Interviewer: Which surface does the binder cover? The target is a VRR-NUC domain-containing protein, or possibly one domain of it: MPNDITERDVERAFAEHGRRLGAEVLKLTSPGNAGVPDRLVLFPDGTHALVELKAPGKRPRPLQQRVFSRLAAQGHPVTVVDSKAGAQLFWARNRWRFGGGGAS

The starting design is an 84-residue minibinder: MKYLFVGFVPKDKELRKILKIVSMLARRESDDEFTVQFVDSESENLEKYLNLKGKSIRITKKQLEEIIGKYKSLGYMAYIDPIE

Predicted structure:
Amino acid sequence: MPNDITERDVERAFAEHGRRLGAEVLKLTSPGNAGVPDRLVLFPDGTHALVELKAPGKRPRPLQQRVFSRLAAQGHPVTVVDSKAGAQLFWARNRWRFGGGGAS
Amino acid sequence: MKYLFVGFVPKDKELRKILKIVSMLARRESDDEFTVQFVDSESENLEKYLNLKGKSIRITKKQLEEIIGKYKSLGYMAYIDPIE
Repeated sequence: MPNDITERDVERAFAEHGRRLGAEVLKLTSPGNAGVPDRLVLFPDGTHALVELKAPGKRPRPLQQRVFSRLAAQGHPVTVVDSKAGAQLFWARNRWRFGGGGAS
Repeated sequence: MKYLFVGFVPKDKELRKILKIVSMLARRESDDEFTVQFVDSESENLEKYLNLKGKSIRITKKQLEEIIGKYKSLGYMAYIDPIE
């Protein structure tokens, strides 16, 4: 039983939840381009999202913030997730991307 | 569980051109009481809403169901997800 939540715990919870819903959660790297977001999320409706995963309470570093701001200005916003609850919120707010019949 | 996330999404593409997605976060206070805040589901940092520090209201379960019913009558689908 973990008493502290790490970045790895957030990453695992995020990816496991997405996989259960049918999303692809891919690690994103770009050699020579520092500060890119951690994950590319592909939804079954053909849309995508960019996500940065952090340990609880951690914010993106200044370089990352600059990159994320540039990407957002170009129409590619980055969502920061720094908790298991934040991961749940991310998937909940995107529930509609998994099909038309998601009403409870 | 501690919260419900309720997302109201217009049923079809034509309605989505006219109506925006509406989201709210409902913290369960008891079997019959919730503290509800409408939230910007497109925020870059979603967990800041878990504190419910913005404008929120205390409502009953019946009132929550009435809100959901009103949105459905206006052409929305409702997605309800637990948040822990």

Designer: It lies mainly along a target helix, where Ala85, Leu89, Ala92 and Trp96 offer nonpolar surface and Arg93 and Arg95 add positive charge. Nothing here is measured in a lab: the structures are computed, and each effect is judged from the predicted interface.

Interviewer: Each trial makes swaps in the current lead, the best binder so far. What does I21Y/E42P/L50N do?

Designer: It gives a predicted loss. In a binder loop, Tyr21 keeps isoleucine's contact with target Trp96 and adds a hydrogen bond to the Arg93 backbone. But Pro42 drops a faint contact, and polar Asn50, in the second helix, gives up leucine's packing on target Leu89. The binder shifts, gaining one interaction with Arg93 and losing two, so blame is hard to assign.

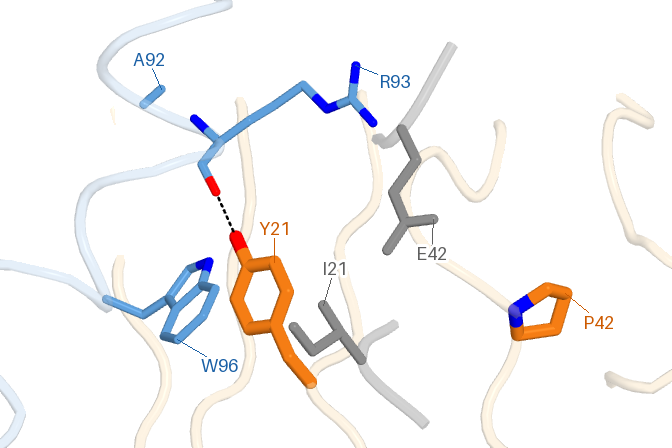
I21Y and E42P near target Ala92, Arg93 and Trp96, with old side chains gray, new ones orange and target residues blue. Throughout, dashed lines are the polar contacts of just the one model drawn; the text follows the consensus of the predictions, so the two can differ.

Interviewer: What about F5Y/L50S?

Designer: The prediction hardly moves, so the starting design stays. On the first strand, Tyr5 covers target Leu89, Ala92 and Arg93 just as phenylalanine does. Little Ser50 no longer reaches Leu89, which suggests that this contact can be spared, at least alongside Tyr5.

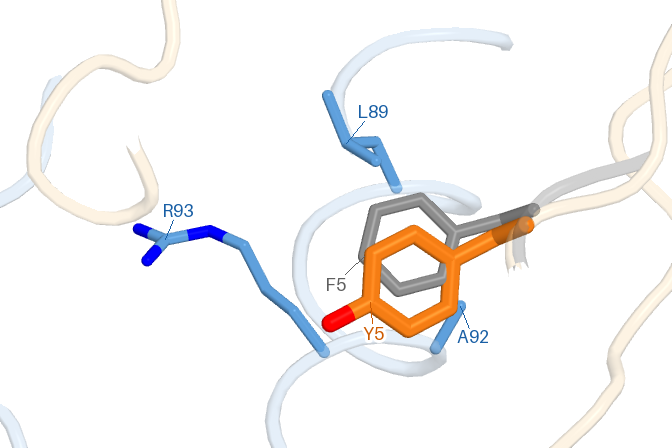
F5Y beside target Leu89, Ala92 and Arg93.

Interviewer: And L25D/L46M/A78P?

Designer: The binder is far less likely to bind, by the model, and has no reliable placement. Leu46, in the second helix, normally rests on target Leu89 and Arg93, while strand residues Leu25 and Ala78 only graze the target. A charge near Leu89 or a proline in a strand could each be disruptive, so methionine need not be the cause.

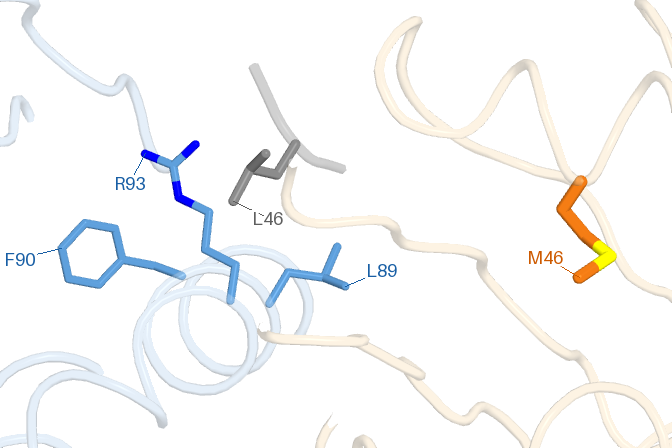
L46M, overlaid on the earlier pose, with target Leu89, Phe90 and Arg93.

Interviewer: How does S41E/E42D fare?

Designer: It is a predicted draw, and neither loop swap is kept. Glu41 hydrogen-bonds to target Arg93 through its backbone, as serine does, and Asp42 skims that arginine much like the glutamate before it. A backbone bond can survive a new side chain, which may explain the indifference.

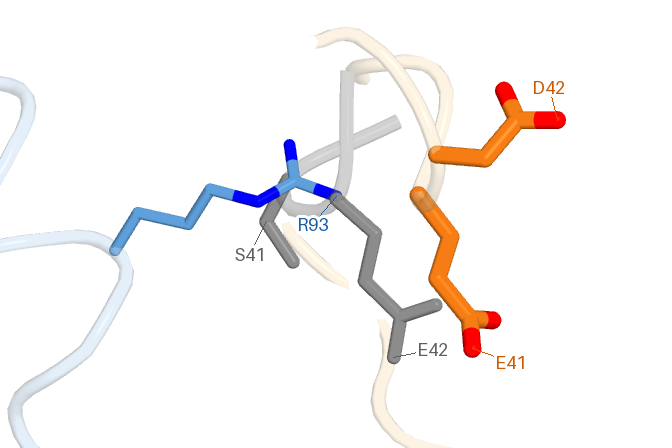
S41E and E42D near target Arg93, with the old binder overlaid on the new pose.

Interviewer: What comes of F5W/I80E?

Designer: Again the model sees no real change, and the lead stands. Tryptophan covers the same target Leu89, Ala92 and Arg93, so position 5 seems to accept various aromatic rings. Glu80, on the fifth strand, only brushes the target's tail, and binder Lys72 picks up a contact there with Ser104.

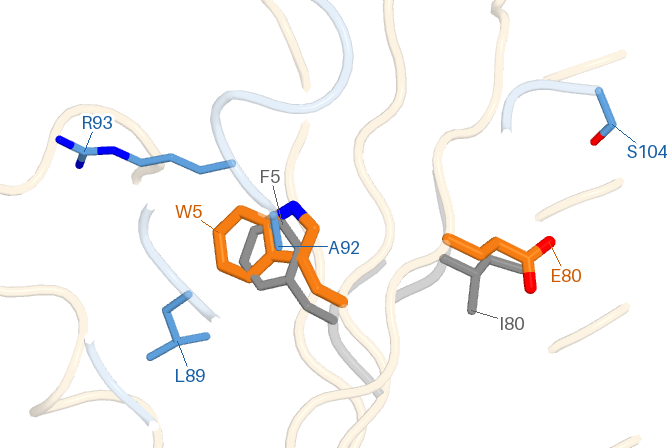
F5W and I80E with target Leu89, Ala92, Arg93 and Ser104.

Interviewer: What happens with S41E/E44N/E84N?

Designer: That is a predicted gain, and it becomes the current lead. Loop residue Glu44 only grazes the target strand beside the helix, whereas Asn44 forms a backbone-to-backbone hydrogen bond with its Val80. Terminal Asn84 keeps the backbone bond to target Gln88, and Glu41 loses its bond to Arg93. The strand contact is a plausible reason, though it is not isolated.

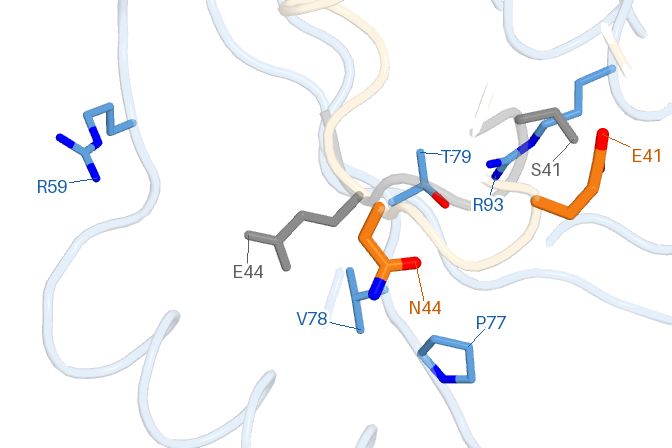
E44N and S41E with target Arg59, Pro77, Val78, Thr79 and Arg93.

Interviewer: What does E47A/Y79H do to that lead?

Designer: It brings a large predicted loss and a different pose. Glu47, in the second helix, hydrogen-bonds to target Ser83 and lies against Asp82 despite their like charges; alanine does neither. On the fifth strand, Tyr79 lies against target Arg95, Trp96 and Gly102, while the smaller histidine just grazes Leu89. The binder probably loses a hold at both ends of the helix.

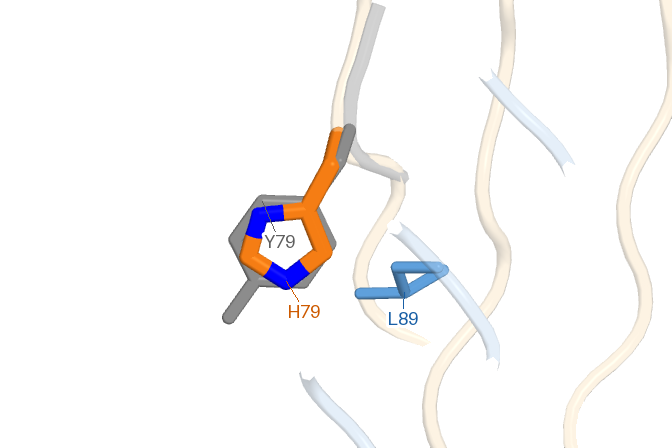
Y79H near target Leu89, with the old binder overlaid on the new pose.

Interviewer: And L50F/K72Q?

Designer: By the model, this one is less likely to bind. Leu50 sits against target Ala85 and Leu89, but Phe50 finds no lasting contact, and the binder settles differently. Gln72, in the third helix, loses lysine's faint touch on target Ser104. The rigid ring may fit poorly where leucine sits.

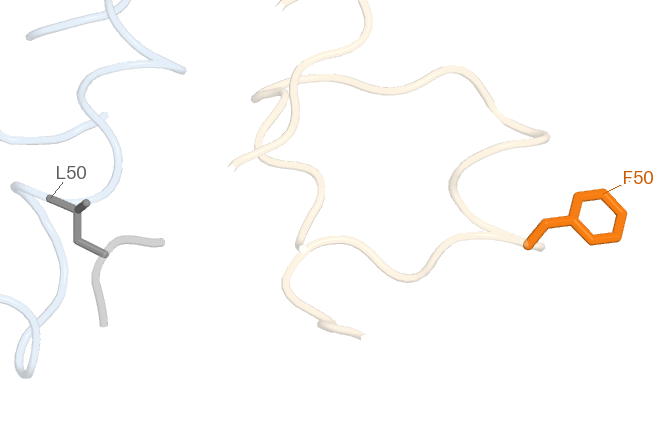
L50F, with the old binder overlaid on the new pose and no target residue close enough to draw.

Interviewer: Where does V39F/D81E land?

Designer: It is more likely to bind, by the model, and takes over as the current lead. Val39, on the third strand, has no stable contact, whereas phenylalanine reaches target Leu89 and Arg93. Binder Leu25 now meets Leu89 too. Glu81, on the fifth strand, preserves aspartate's contact with target Ala92 and salt bridge to Arg95. Fuller burial of Leu89 may help, but the two swaps come together.

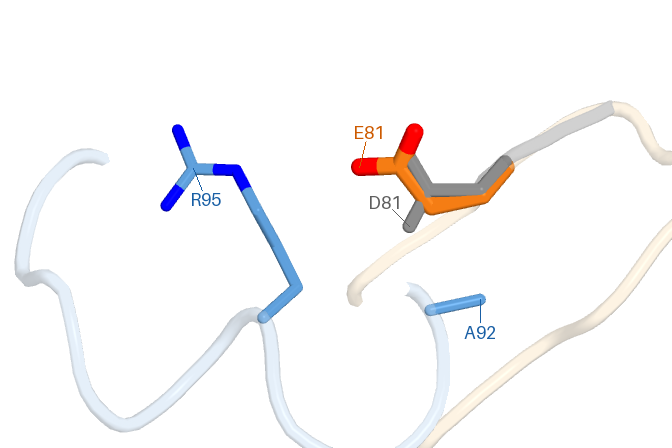
D81E beside target Ala92 and Arg95.

Interviewer: What about L50M/M77A/E81S?

Designer: The result is a predicted loss. Ser81 still touches target Ala92, but without a charge it cannot form the salt bridge to Arg95. Met50 keeps target Leu89 and lets go of Ala85, and binder Leu25 comes off Leu89. Position 77 has no lasting contact either way, so the missing charge pair and thinner packing are the likelier causes.

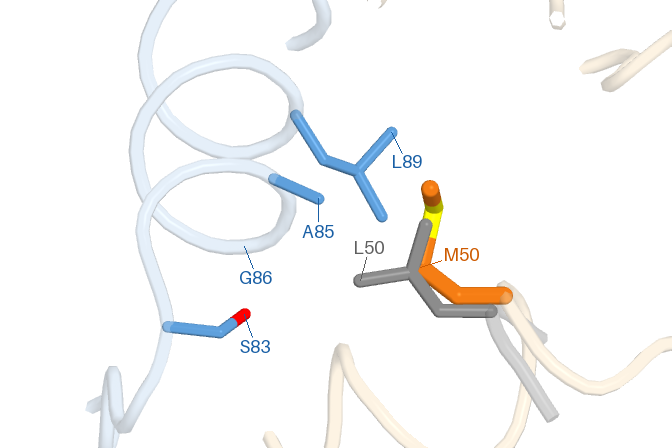
L50M with target Ser83, Ala85, Gly86 and Leu89.

Interviewer: And L25T/L46P/L50Y?

Designer: The predicted loss is large, with no dependable pose. All three binder leucines contact target Leu89, and Leu46 also reaches Thr79, Phe90 and Arg93. The swaps alter that whole nonpolar cluster, and proline may also distort the second helix, since it cannot donate a backbone hydrogen bond.

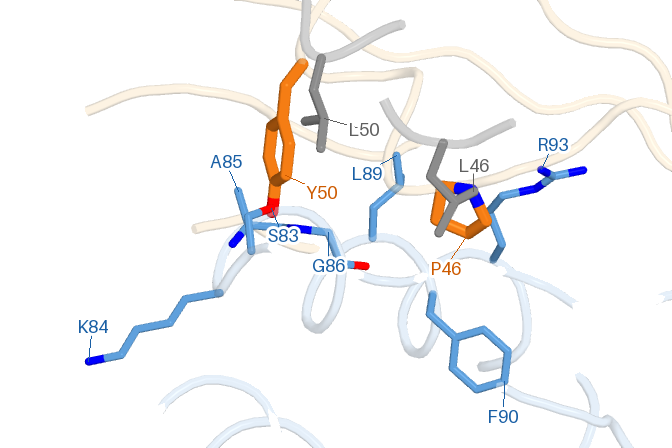
L46P and L50Y, overlaid on the earlier pose, with target Ser83, Lys84, Ala85, Gly86, Leu89, Phe90 and Arg93.

Interviewer: What does S43D/M77K give?

Designer: A predicted gain, which makes it the current lead. Asp43 keeps serine's backbone hydrogen bond to target Arg93, and binder Asp40 and Glu41 now add their own. A more acidic loop may settle better around the positive arginine. Lys77, on the fifth strand, makes no steady contact, though an indirect contribution remains possible.

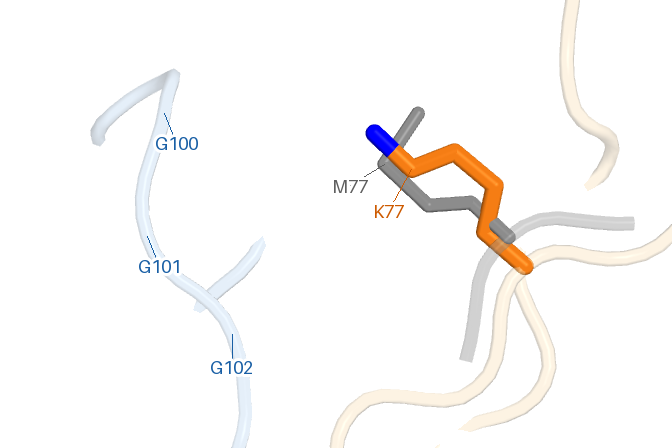
M77K near target Gly100, Gly101 and Gly102.

Interviewer: How about D43P/N44D/I80F?

Designer: That design is much less likely to bind, by the model. Pro43 leans on target Arg93 but loses the hydrogen bond. Asn44, which in the lead touches target Pro77 and bonds to Thr79, becomes an aspartate with a backbone bond to Val80. Phe80 drops a faint touch on the target's tail, while binder Tyr79 gains bonds to the Ala92 and Arg93 backbone. These mixed changes don't explain so large a fall.

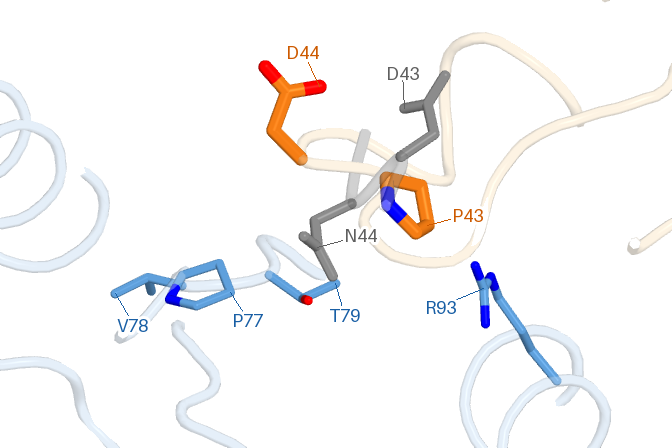
N44D and D43P with target Pro77, Val78, Thr79 and Arg93.

Interviewer: What follows from F5D/D40E/N44H?

Designer: A predicted loss. Asp5 still meets target Leu89 and Ala92 but no longer Arg93, and it puts a charge against nonpolar surface. His44 keeps target Pro77 without the bond to Thr79. At the end of the third strand, Glu40 loses its backbone bond to Arg93, as does neighboring Glu41. Binder Phe39 sits more closely on Leu89, apparently without compensating.

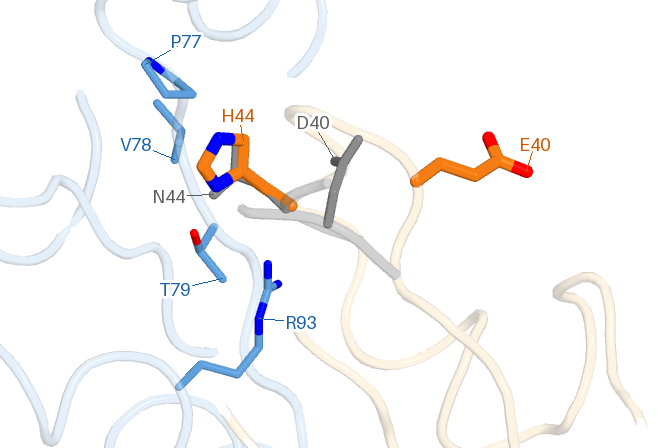
N44H and D40E with target Pro77, Val78, Thr79 and Arg93.

Interviewer: And F39L/D40E?

Designer: Binding becomes less likely, by the model. Phe39 only skims target Leu89 and Arg93 in the current lead, and the smaller leucine skims Arg93 alone. Glu40 again lacks aspartate's backbone bond to that arginine. The charge is unchanged, so local shape may matter more here.

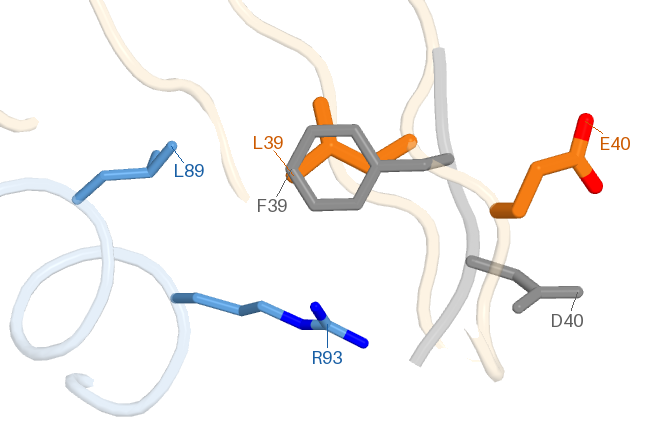
F39L and D40E beside target Leu89 and Arg93.

Interviewer: What does D40E/L46G/E47D do?

Designer: It produces a large predicted loss, and the binder cannot be placed with confidence. Glycine removes the side chain that spans target Thr79, Leu89, Phe90 and Arg93, and tends to loosen helices. Asp47 may be too short for glutamate's bonds to target Ser83 and the Asp82 backbone, and Glu40 disturbs a position that bonds to Arg93. Any of them could contribute.

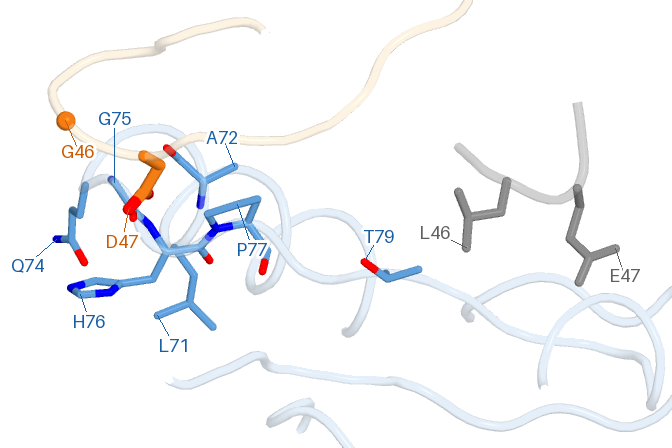
E47D and L46G, overlaid on the earlier pose, with target Leu71, Ala72, Gln74, Gly75, His76, Pro77 and Thr79.

Interviewer: And L25F/L46Y?

Designer: The model makes it less likely to bind. Phe25 keeps the contact with target Leu89, and Tyr46 keeps all of leucine's partners and adds Gly86. Yet binder Glu47 loses its packing on target Asp82 and its bond to Ser83. The bulkier rings may push that neighbor out of place.

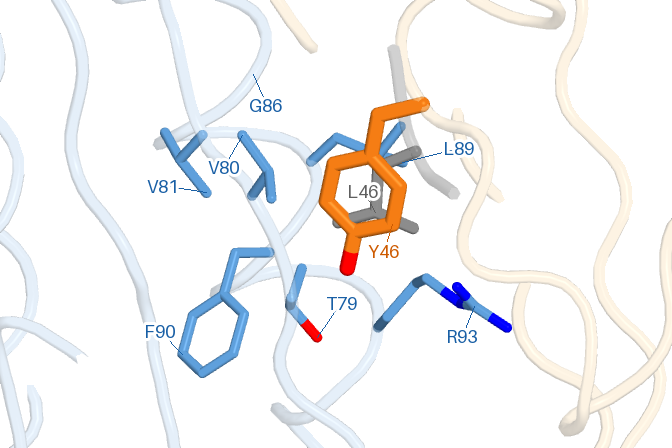
L46Y with target Thr79, Val80, Val81, Gly86, Leu89, Phe90 and Arg93.

Interviewer: Which design is best overall?

Designer: The one carrying S41E/E44N/E84N, V39F/D81E and S43D/M77K. It has a confident predicted interface and is far more likely to bind, by the model, than the start. Its sequence is: MKYLFVGFVPKDKELRKILKIVSMLARRESDDEFTVQFFDEEDNNLEKYLNLKGKSIRITKKQLEEIIGKYKSLGYKAYIEPIN

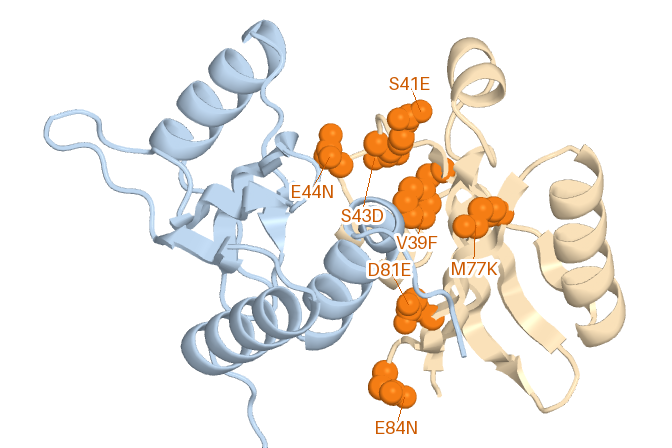
The final complex, with the target pale blue, the binder pale orange and side chains that differ from the start as orange spheres.

Interviewer: So what does this target want from a binder?

Designer: The predictions favor nonpolar cover for target Leu89, from an aromatic ring at binder position 5 and leucines at 25, 46 and 50. Every design replacing Leu46 fares worse, though always with other swaps, while position 50 can tolerate serine. Binder Val9, Ile21 and Tyr79 cover target Trp96.

Around target Arg93, they favor an acidic stretch whose backbone supplies hydrogen bonds, at binder Asp40, Glu41 and Asp43, with Phe39 alongside. At the edges, binder Asn44 bonds to target Thr79, Glu47 to Asp82 and Ser83, and the Asn84 backbone to Gln88. An acid at binder position 81 also looks useful, although its salt bridge to Arg95 is absent from the final model.

The predictions lean against prolines at the positions tried, charges on the nonpolar patch, bulky rings at 46 or 50, glutamate at 40, and shrinking Glu47 or Tyr79. Each of those warnings rests on swaps made in combination.